# A nanobody against a Paraburkholderia DUF2795 protein

A tyrosine, large and aromatic in a glycine-rich tail, marked one edge of the site on the DUF2795 domain-containing protein from Paraburkholderia. Beside it lay a helical surface with both hydrophobic and acidic side chains.

Target sequence: MTASAIPGESIDLQIADLLSEVQFPTNKDALVDAAREAGASNEVLSMLDGMPEQDYVDIASVTRLLGSNYGPGLAG

Starting nanobody (VHH): QVQLVESGGALVQPGGSLRLSCAASGRTSGILAMRWYRQAPGKEREWVAYIDLDDGETLYEDSVKGRFTISRDDARNTVYLQMNSLKPEDTAVYYCAALQKLPDRFKKYWGQGTQVTVSS

Here is the predicted structure of the unmutated complex.
Amino acid sequence: MTASAIPGESIDLQIADLLSEVQFPTNKDALVDAAREAGASNEVLSMLDGMPEQDYVDIASVTRLLGSNYGPGLAG
Amino acid sequence: QVQLVESGGALVQPGGSLRLSCAASGRTSGILAMRWYRQAPGKEREWVAYIDLDDGETLYEDSVKGRFTISRDDARNTVYLQMNSLKPEDTAVYYCAALQKLPDRFKKYWGQGTQVTVSS
């Protein structure tokens, strides 16, 4: 099930939400398409579109490239 | 690995108030955000409210702004949705969702839902 975008959600969380639904390996075009379909912000779409055209084998390869930071969960 | 249990749904008159709870249990470390969604009969599930568990930022869908408030109790791993000035259009099953960061992926979890009915 595809979750709707949350208007005003932080860039990091929009990317985390997208990546929770993506099958790896993937590529830039598939990420952009998935983000657009989910209603991601223009800033997120621009960041994804700026990625190198290559295969991305895991989540770390994407998050390392984008420099995304995700804080520790409050629970736990 | 994470279980979410909603509670607090009830039948209430228009203008009334309810407080929903979403209790998280299991391996809850790494939860980045908690969200409330709702699904009215014959409609698609829609986002209602959101809380970022790192910085505490809250966001609300336009039709509930000023009426609903999301909050958290870190000691109990619980998020609340205080619903005031309820209207018949708020009638729905309310679902809690959590987004978790794991070392190798992000994962989403859903609760079973709690029924809210606002009836004149």
């Amino acid at each position: 099930m595809t979750a709707s975008a949350i208007p005003g959600e932080s860039i990091d969380l929009q990317i985390a939400d997208l990546l929770s639904e993506v099958q790896f390996p993937t590529n830039k075009d598939a990420l952009v398409d998935a983000a657009r379909e989910a209603g991601a912000s223009n800033e997120v779409l621009s960041m994804l579109d700026g990625m190198p055209e290559q295969d991305y084998v895991d989540i770390a390869s994407v998050t390392r490239l984008l420099g995304s930071n995700y804080g520790p969960g409050l629970a736990g | 690995q994470v279980q979410l249990v909603e509670s607090g749904g009830a039948l209430v008159q228009p203008g009334g108030s309810l407080r929903l709870s979403c209790a998280a249990s299991g391996r809850t470390s790494g939860i980045l955000a908690m969200r409330w969604y709702r699904q009215a009969p014959g409609k698609e599930r829609e986002w209602v409210a959101y809380i970022d568990l790192d910085d505490g930022e809250t966001l609300y869908e336009d039709s509930v702004k000023g009426r609903f408030t999301i909050s958290r109790d870190d000691a109990r791993n619980t998020v609340y949705l205080q619903m005031n000035s309820l209207k018949p259009e708020d009638t729905a099953v309310y679902y809690c969702a959590a987004l978790q960061k794991l070392p190798d992926r992000f994962k989403k979890y859903w609760g079973q839902g709690t029924q809210v009915t606002v009836s004149s």

Every structure and binding effect described here was computed rather than measured. Residues are numbered sequentially along each chain, not by an antibody scheme.

At the start, that tyrosine, target Y70, touched binder L32, K101 and F106. Binder R35 formed salt bridges with target E9 and D17, and binder K108 with target D17 and E21. Each design was made from the running best and compared with it, and its mutations were carried forward only if it took that place.

## CDR1 and the helix beneath it

The predicted binding call for A33V was a gain. In CDR1, alanine had only grazed target L13, whereas valine packed against it, although binder L32 gave up its own contact there. The branched side chain probably covered this hydrophobic spot better, and V33 was kept.

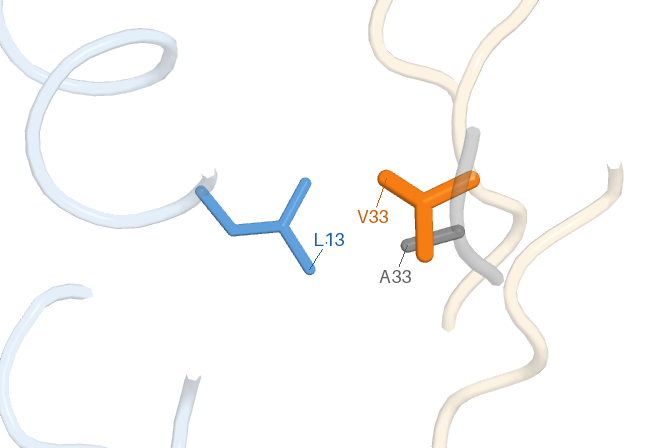
A33V beside target L13, with the old side chain gray, the new one orange and target residues blue. In every panel, a dashed line is a polar contact in that particular model; the description keeps to bonds found in a majority of the models.

For M34T/R35K/D52N, the computed binding outlook was positive. Lysine preserved arginine's packing on target I6 and its bridges to E9 and D17. In CDR2, N52 came just within reach of target L13 and Y70, while binder position 34 had no steady contact before or after. These small shifts did not explain the gain, but all three mutations entered the running best.

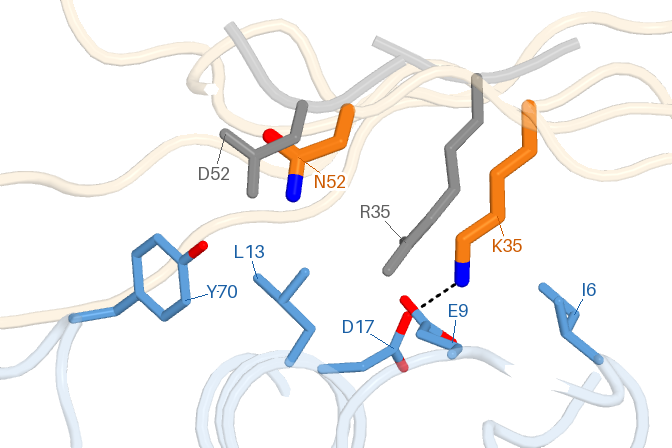
R35K and D52N with target I6, E9, L13, D17 and Y70.

What K35R/K101E/R105Y did to predicted binding was weaken it greatly. Arginine kept both salt bridges, and binder position 105 still only brushed target I59. In CDR3, however, E101 lost lysine's packing on target Y70 and its hydrogen bond to the G71 backbone. Binder L32 and F106 also let go of that tyrosine, suggesting a loosened hold on the tail.

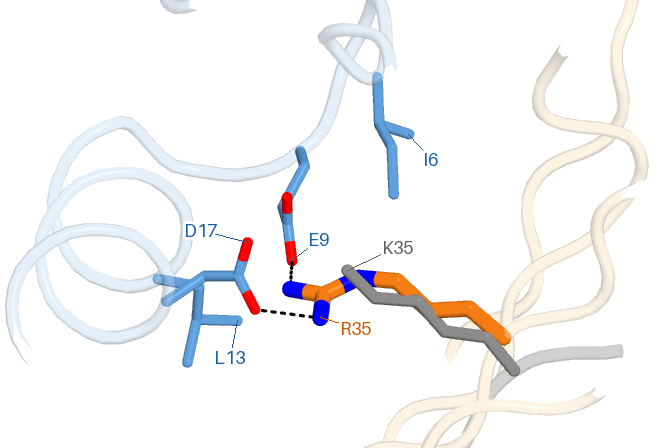
K35R with target I6, E9, L13 and D17.

## The loops around target Y70

The modelled binding call for K101L/R105G/F106Y was a gain. Binder L101 traded the hydrogen bond to target G71 for nonpolar contact with P72 and A75, while staying on Y70. Binder G105 made only glancing contacts. Binder Y106 retained phenylalanine's partners, reached target T63 and hydrogen-bonded to the Y70 backbone, as its added hydroxyl would allow. In CDR2, D54 gained packing and a hydrogen bond with target Y70. The three mutations, which together seemed to enclose the tail better, were carried forward.

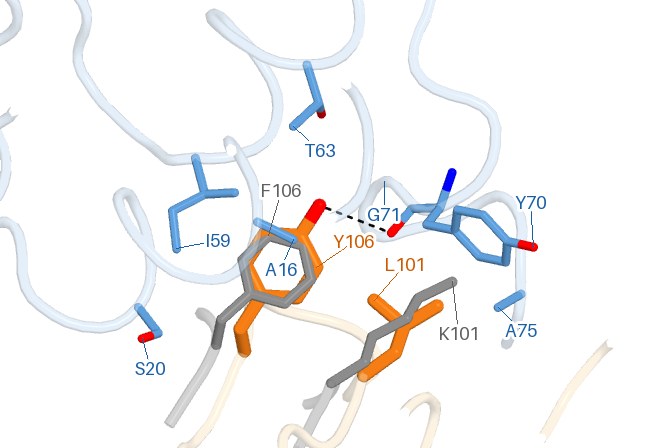
F106Y and K101L with target residues including T63, Y70, G71 and A75.

The predicted binding outlook for L32P was strongly negative. This CDR1 leucine had spanned target L13 and Y70 in the running best, but proline reached only Y70. Binder D54 also lost target Y70, and binder L101 lost target P72, perhaps because proline's constrained backbone disturbed the neighbouring loops.

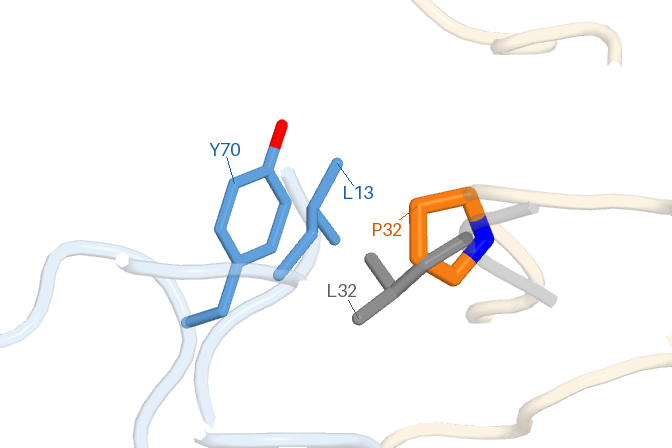
L32P with target L13 and Y70.

L32Y/P103D/G105I was predicted to weaken binding severely. No reliable placement of the binder emerged, so new contacts could not be read. Binder P103 and G105 had only skirted the tail near target P72. Added bulk at binder position 32 or 105 may have crowded the site, or losing proline may have loosened CDR3.

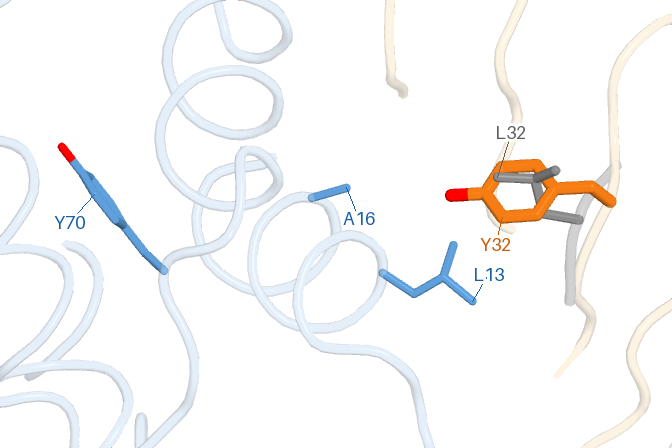
L32Y with target L13, A16 and Y70.

The computed binding call for Y106L was a large loss. Leucine still met target A16, S20 and I59, but lost L19, T63 and Y70, including the backbone hydrogen bond. Binder D54 and L101 lost tail contacts too. An aromatic ring's reach was apparently needed to link the target's helices to its tail.

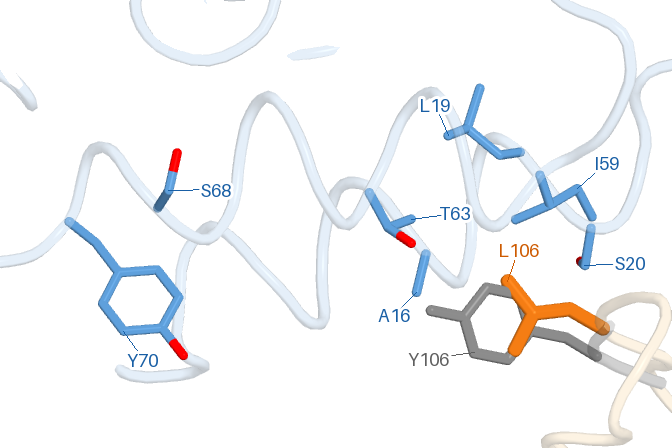
Y106L with target residues including A16, L19, I59, T63 and Y70.

For L101A/Y106F, the modelled binding outlook was negative. Alanine held none of leucine's contacts with target Y70, P72 and A75. Phenylalanine kept most of the ring's packing but lost target T63 and the backbone hydrogen bond, and binder D54 left target Y70. Either mutation could have been responsible.

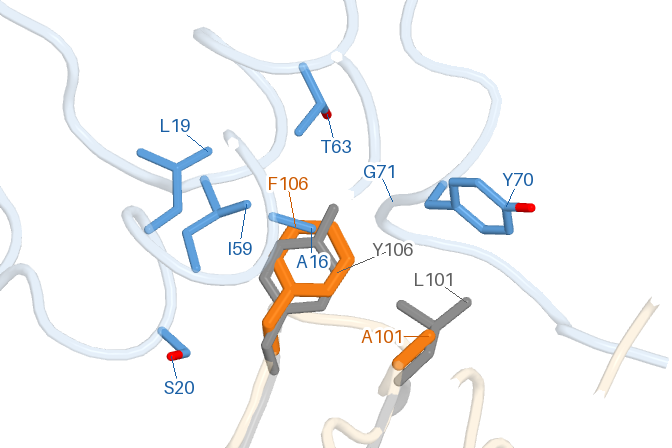
Y106F and L101A with target residues including I59, T63, Y70 and G71.

## The acidic patch and the rim of the site

What K35R/G105R did to computed binding was weaken it sharply. Binder R35 bridged target E9 and D17 as lysine had, and binder R105 remained marginal to target I59 and P72. Framework Y37 gained target A3, while binder D54 lost its hydrogen bond to target Y70. The contacts did not account for so large a drop.

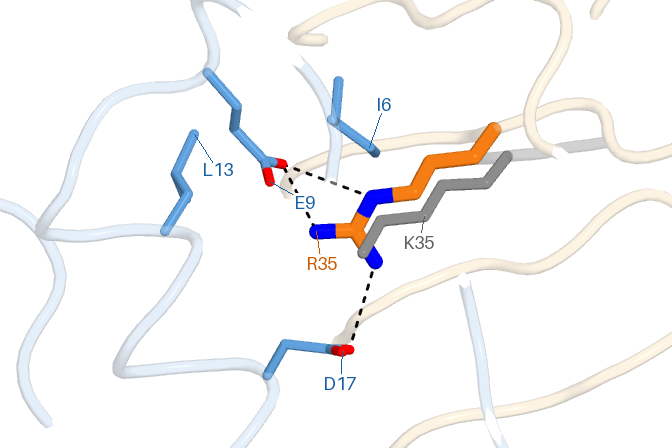
K35R among target I6, E9, L13 and D17.

The predicted binding call for L102S/D104G/K108N was a large loss. Binder L102 and D104 had scarcely touched the target, but K108 had paired with target D17 and E21. Asparagine replaced those bridges with a hydrogen bond to target S20, and binder L101 lost target A75. Removing a positive charge from the acidic helix was the likeliest cause, though it was not tested alone.

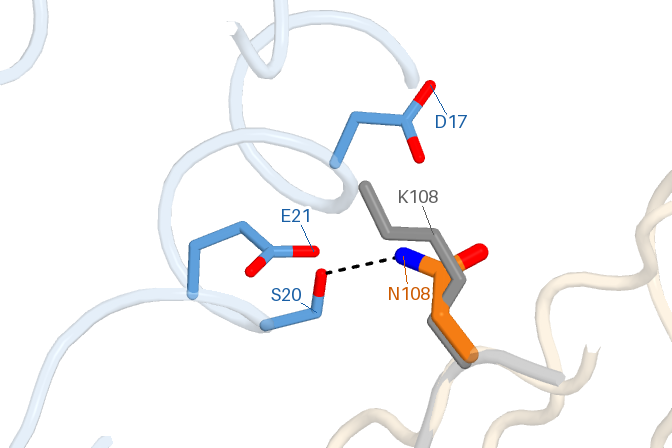
K108N with target D17, S20 and E21.

The computed binding outlook for K35R/D54G/L101I was strongly negative. Arginine again kept the salt bridges, but glycine removed the packing and hydrogen bond of binder D54 with target Y70. Isoleucine missed target P72, which binder Y106 picked up along with target G71. The thinner CDR2 contact and the arginine were both plausible causes.

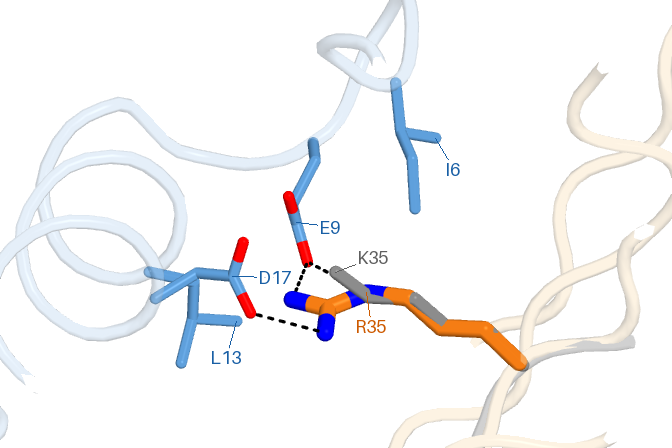
K35R near target I6, E9, L13 and D17.

## CDR3 and the target's tail

D54I/L101V/Y106F was predicted to weaken binding. Binder I54 and F106 both packed on target Y70 without their predecessors' hydrogen bonds, and the shorter V101 merely skimmed the tail. The phenylalanine's added contacts with target G71 and P72 apparently did not compensate.

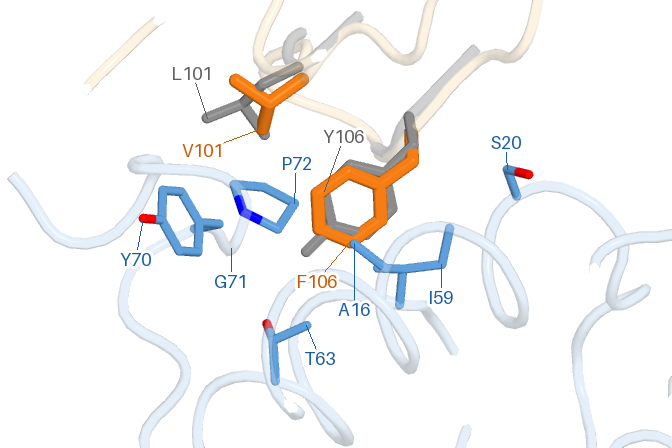
Y106F and L101V with target residues including T63, Y70, G71 and P72.

The modelled binding call for L32F/E57N/K108H was a loss. The nanobody docked differently: its F32 lay on target G50, its N57 hydrogen-bonded to target D49, and its H108 met target L74. Mostly neutral histidine would be a poor substitute for lysine at target D17 and E21, which may have encouraged the move.

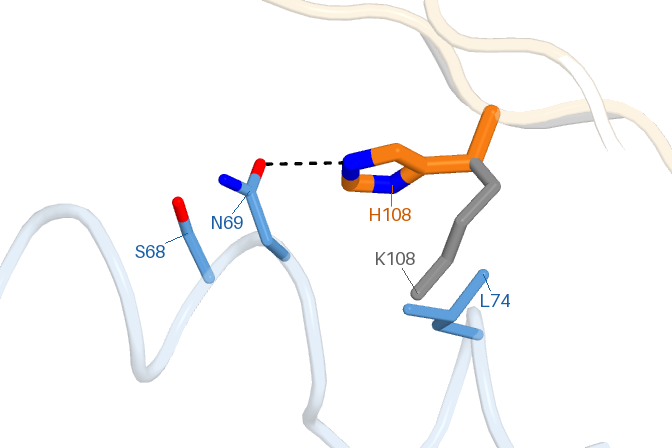
K108H with target S68, N69 and L74, the old binder laid onto the new pose.

For K35R/L102T/Y106F, the predicted binding outlook was strongly negative. Arginine kept lysine's partners, and threonine lost a faint contact with target P72. Binder positions 54 and 106 no longer hydrogen-bonded to target Y70, and binder L101 slipped off target P72 and A75. The tail appeared less securely held.

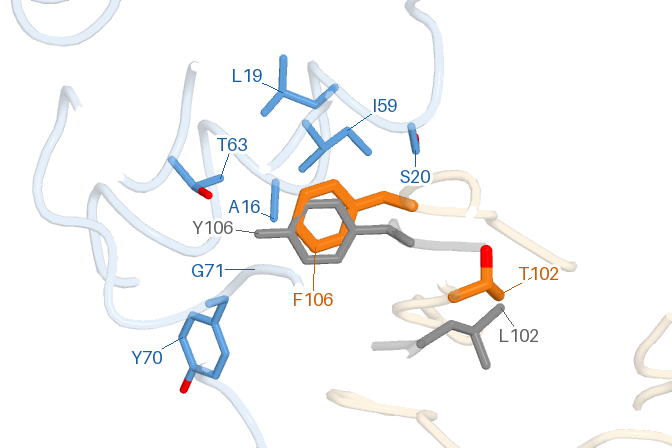
Y106F and L102T with target residues including I59, T63, Y70 and G71.

What K35R/L101G/Y106F did to modelled binding was weaken it greatly. The salt bridges survived, but glycine offered the tail no side chain, and binder positions 54 and 106 again lost their hydrogen bonds to target Y70. New framework contacts with target T2 and A3 seemed a poor exchange.

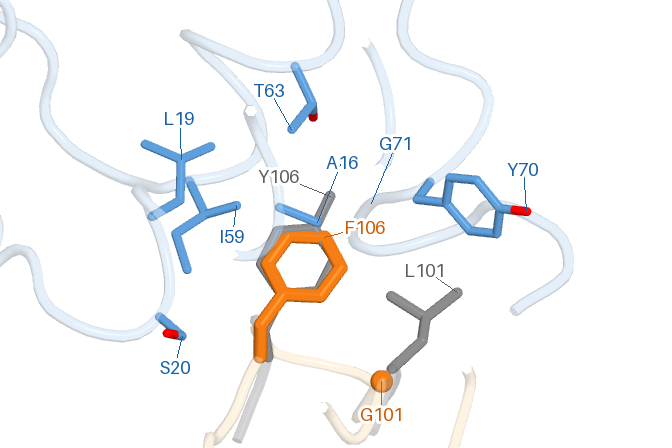
Y106F and L101G with target residues including A16, I59, T63 and Y70.

The computed binding call for L101A/D104Y/Y106F was a large loss. Binder A101 only grazed target A75, binder F106 lacked the backbone hydrogen bond, and binder D54 left target Y70. The new Y104 hardly reached target I59 and P72. The drop exceeded that of L101A/Y106F, suggesting a cost of D104Y that the contacts did not explain.

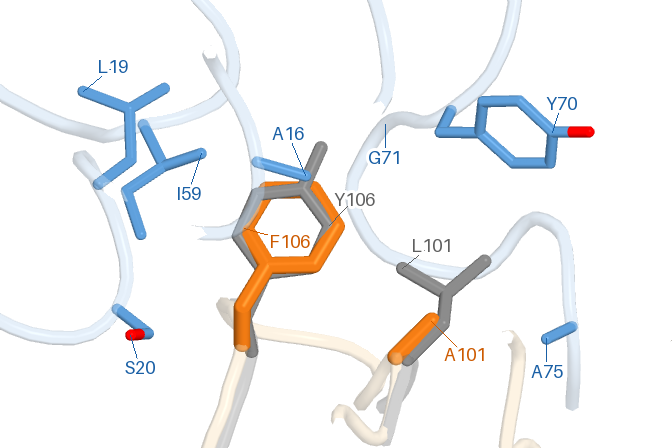
Y106F and L101A with target residues including I59, Y70, G71 and A75.

## Charged side chains across the CDRs

The predicted binding outlook for K35S was strongly negative. Lysine had lain against target I6 and bridged E9 and D17, whereas the serine variant could not be placed with confidence. Short and uncharged, serine presumably left those carboxylates without a partner.

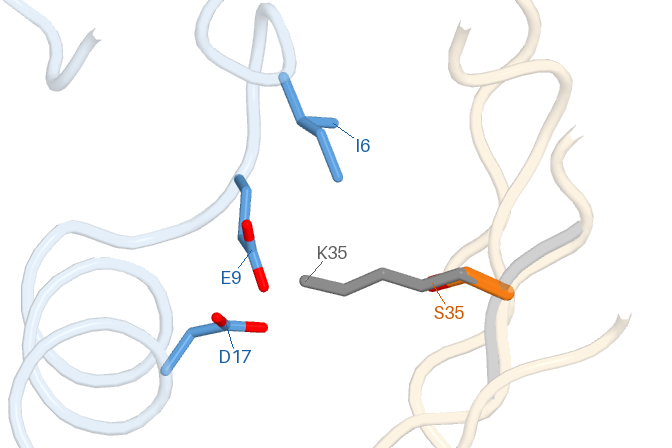
K35S, laid onto the earlier design's pose, with target I6, E9 and D17.

What D54I/K107E did to predicted binding was strengthen it. Isoleucine gave up aspartate's hydrogen bond but kept packing on target Y70, whose ring may suit a nonpolar neighbour. Binder position 107 had no steady contact in either form. Binder Y50 gained a hydrogen bond to target E9 and binder L59 reached target I6, while binder L101 lost target A75. Neither mutation could be credited alone, and both were kept.

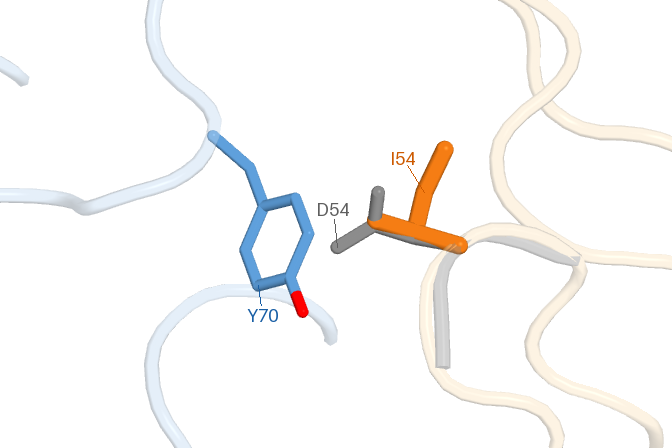
D54I beside target Y70.

## The whole interface

That design was the best overall, with far better predicted binding than the start. It carried A33V/M34T/R35K/D52N/D54I/K101L/R105G/F106Y/K107E.

Final nanobody: QVQLVESGGALVQPGGSLRLSCAASGRTSGILVTKWYRQAPGKEREWVAYINLIDGETLYEDSVKGRFTISRDDARNTVYLQMNSLKPEDTAVYYCAALQLLPDGYEKYWGQGTQVTVSS

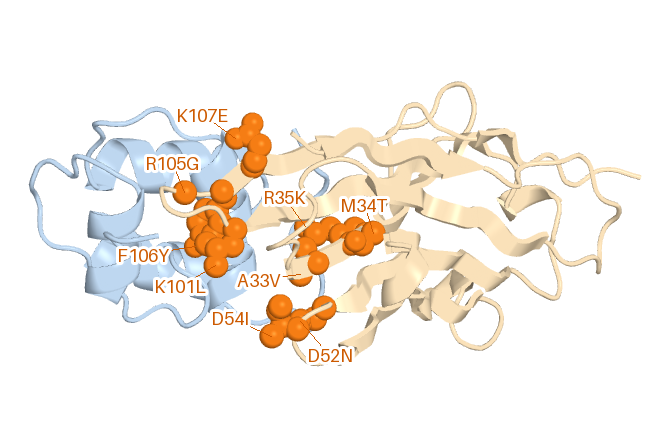
The final complex, with the target pale blue, the binder pale orange and side chains that differ from the start as orange spheres.

The predictions favored a binder that surrounded target Y70, using L32, I54, L101 and Y106 for packing and N52 for a hydrogen bond. Binder position 106 did best as tyrosine, with its ring on the target's helices and a hydrogen bond to the tail backbone. Binder L32 and V33 covered target L13, while binder W47, Y50 and L59 held the loop around target I6.

They also favored lysines at binder positions 35 and 108, facing the acidic patch around target D17. Every design that restored R35 fared far worse, though always alongside other mutations. The clearest things to avoid were proline at binder position 32, serine at 35 and leucine at 106. Combined mutations also argued against bulky rings at 32, shorter side chains at 101, and losing the hydroxyl at 106 or the charge at 108.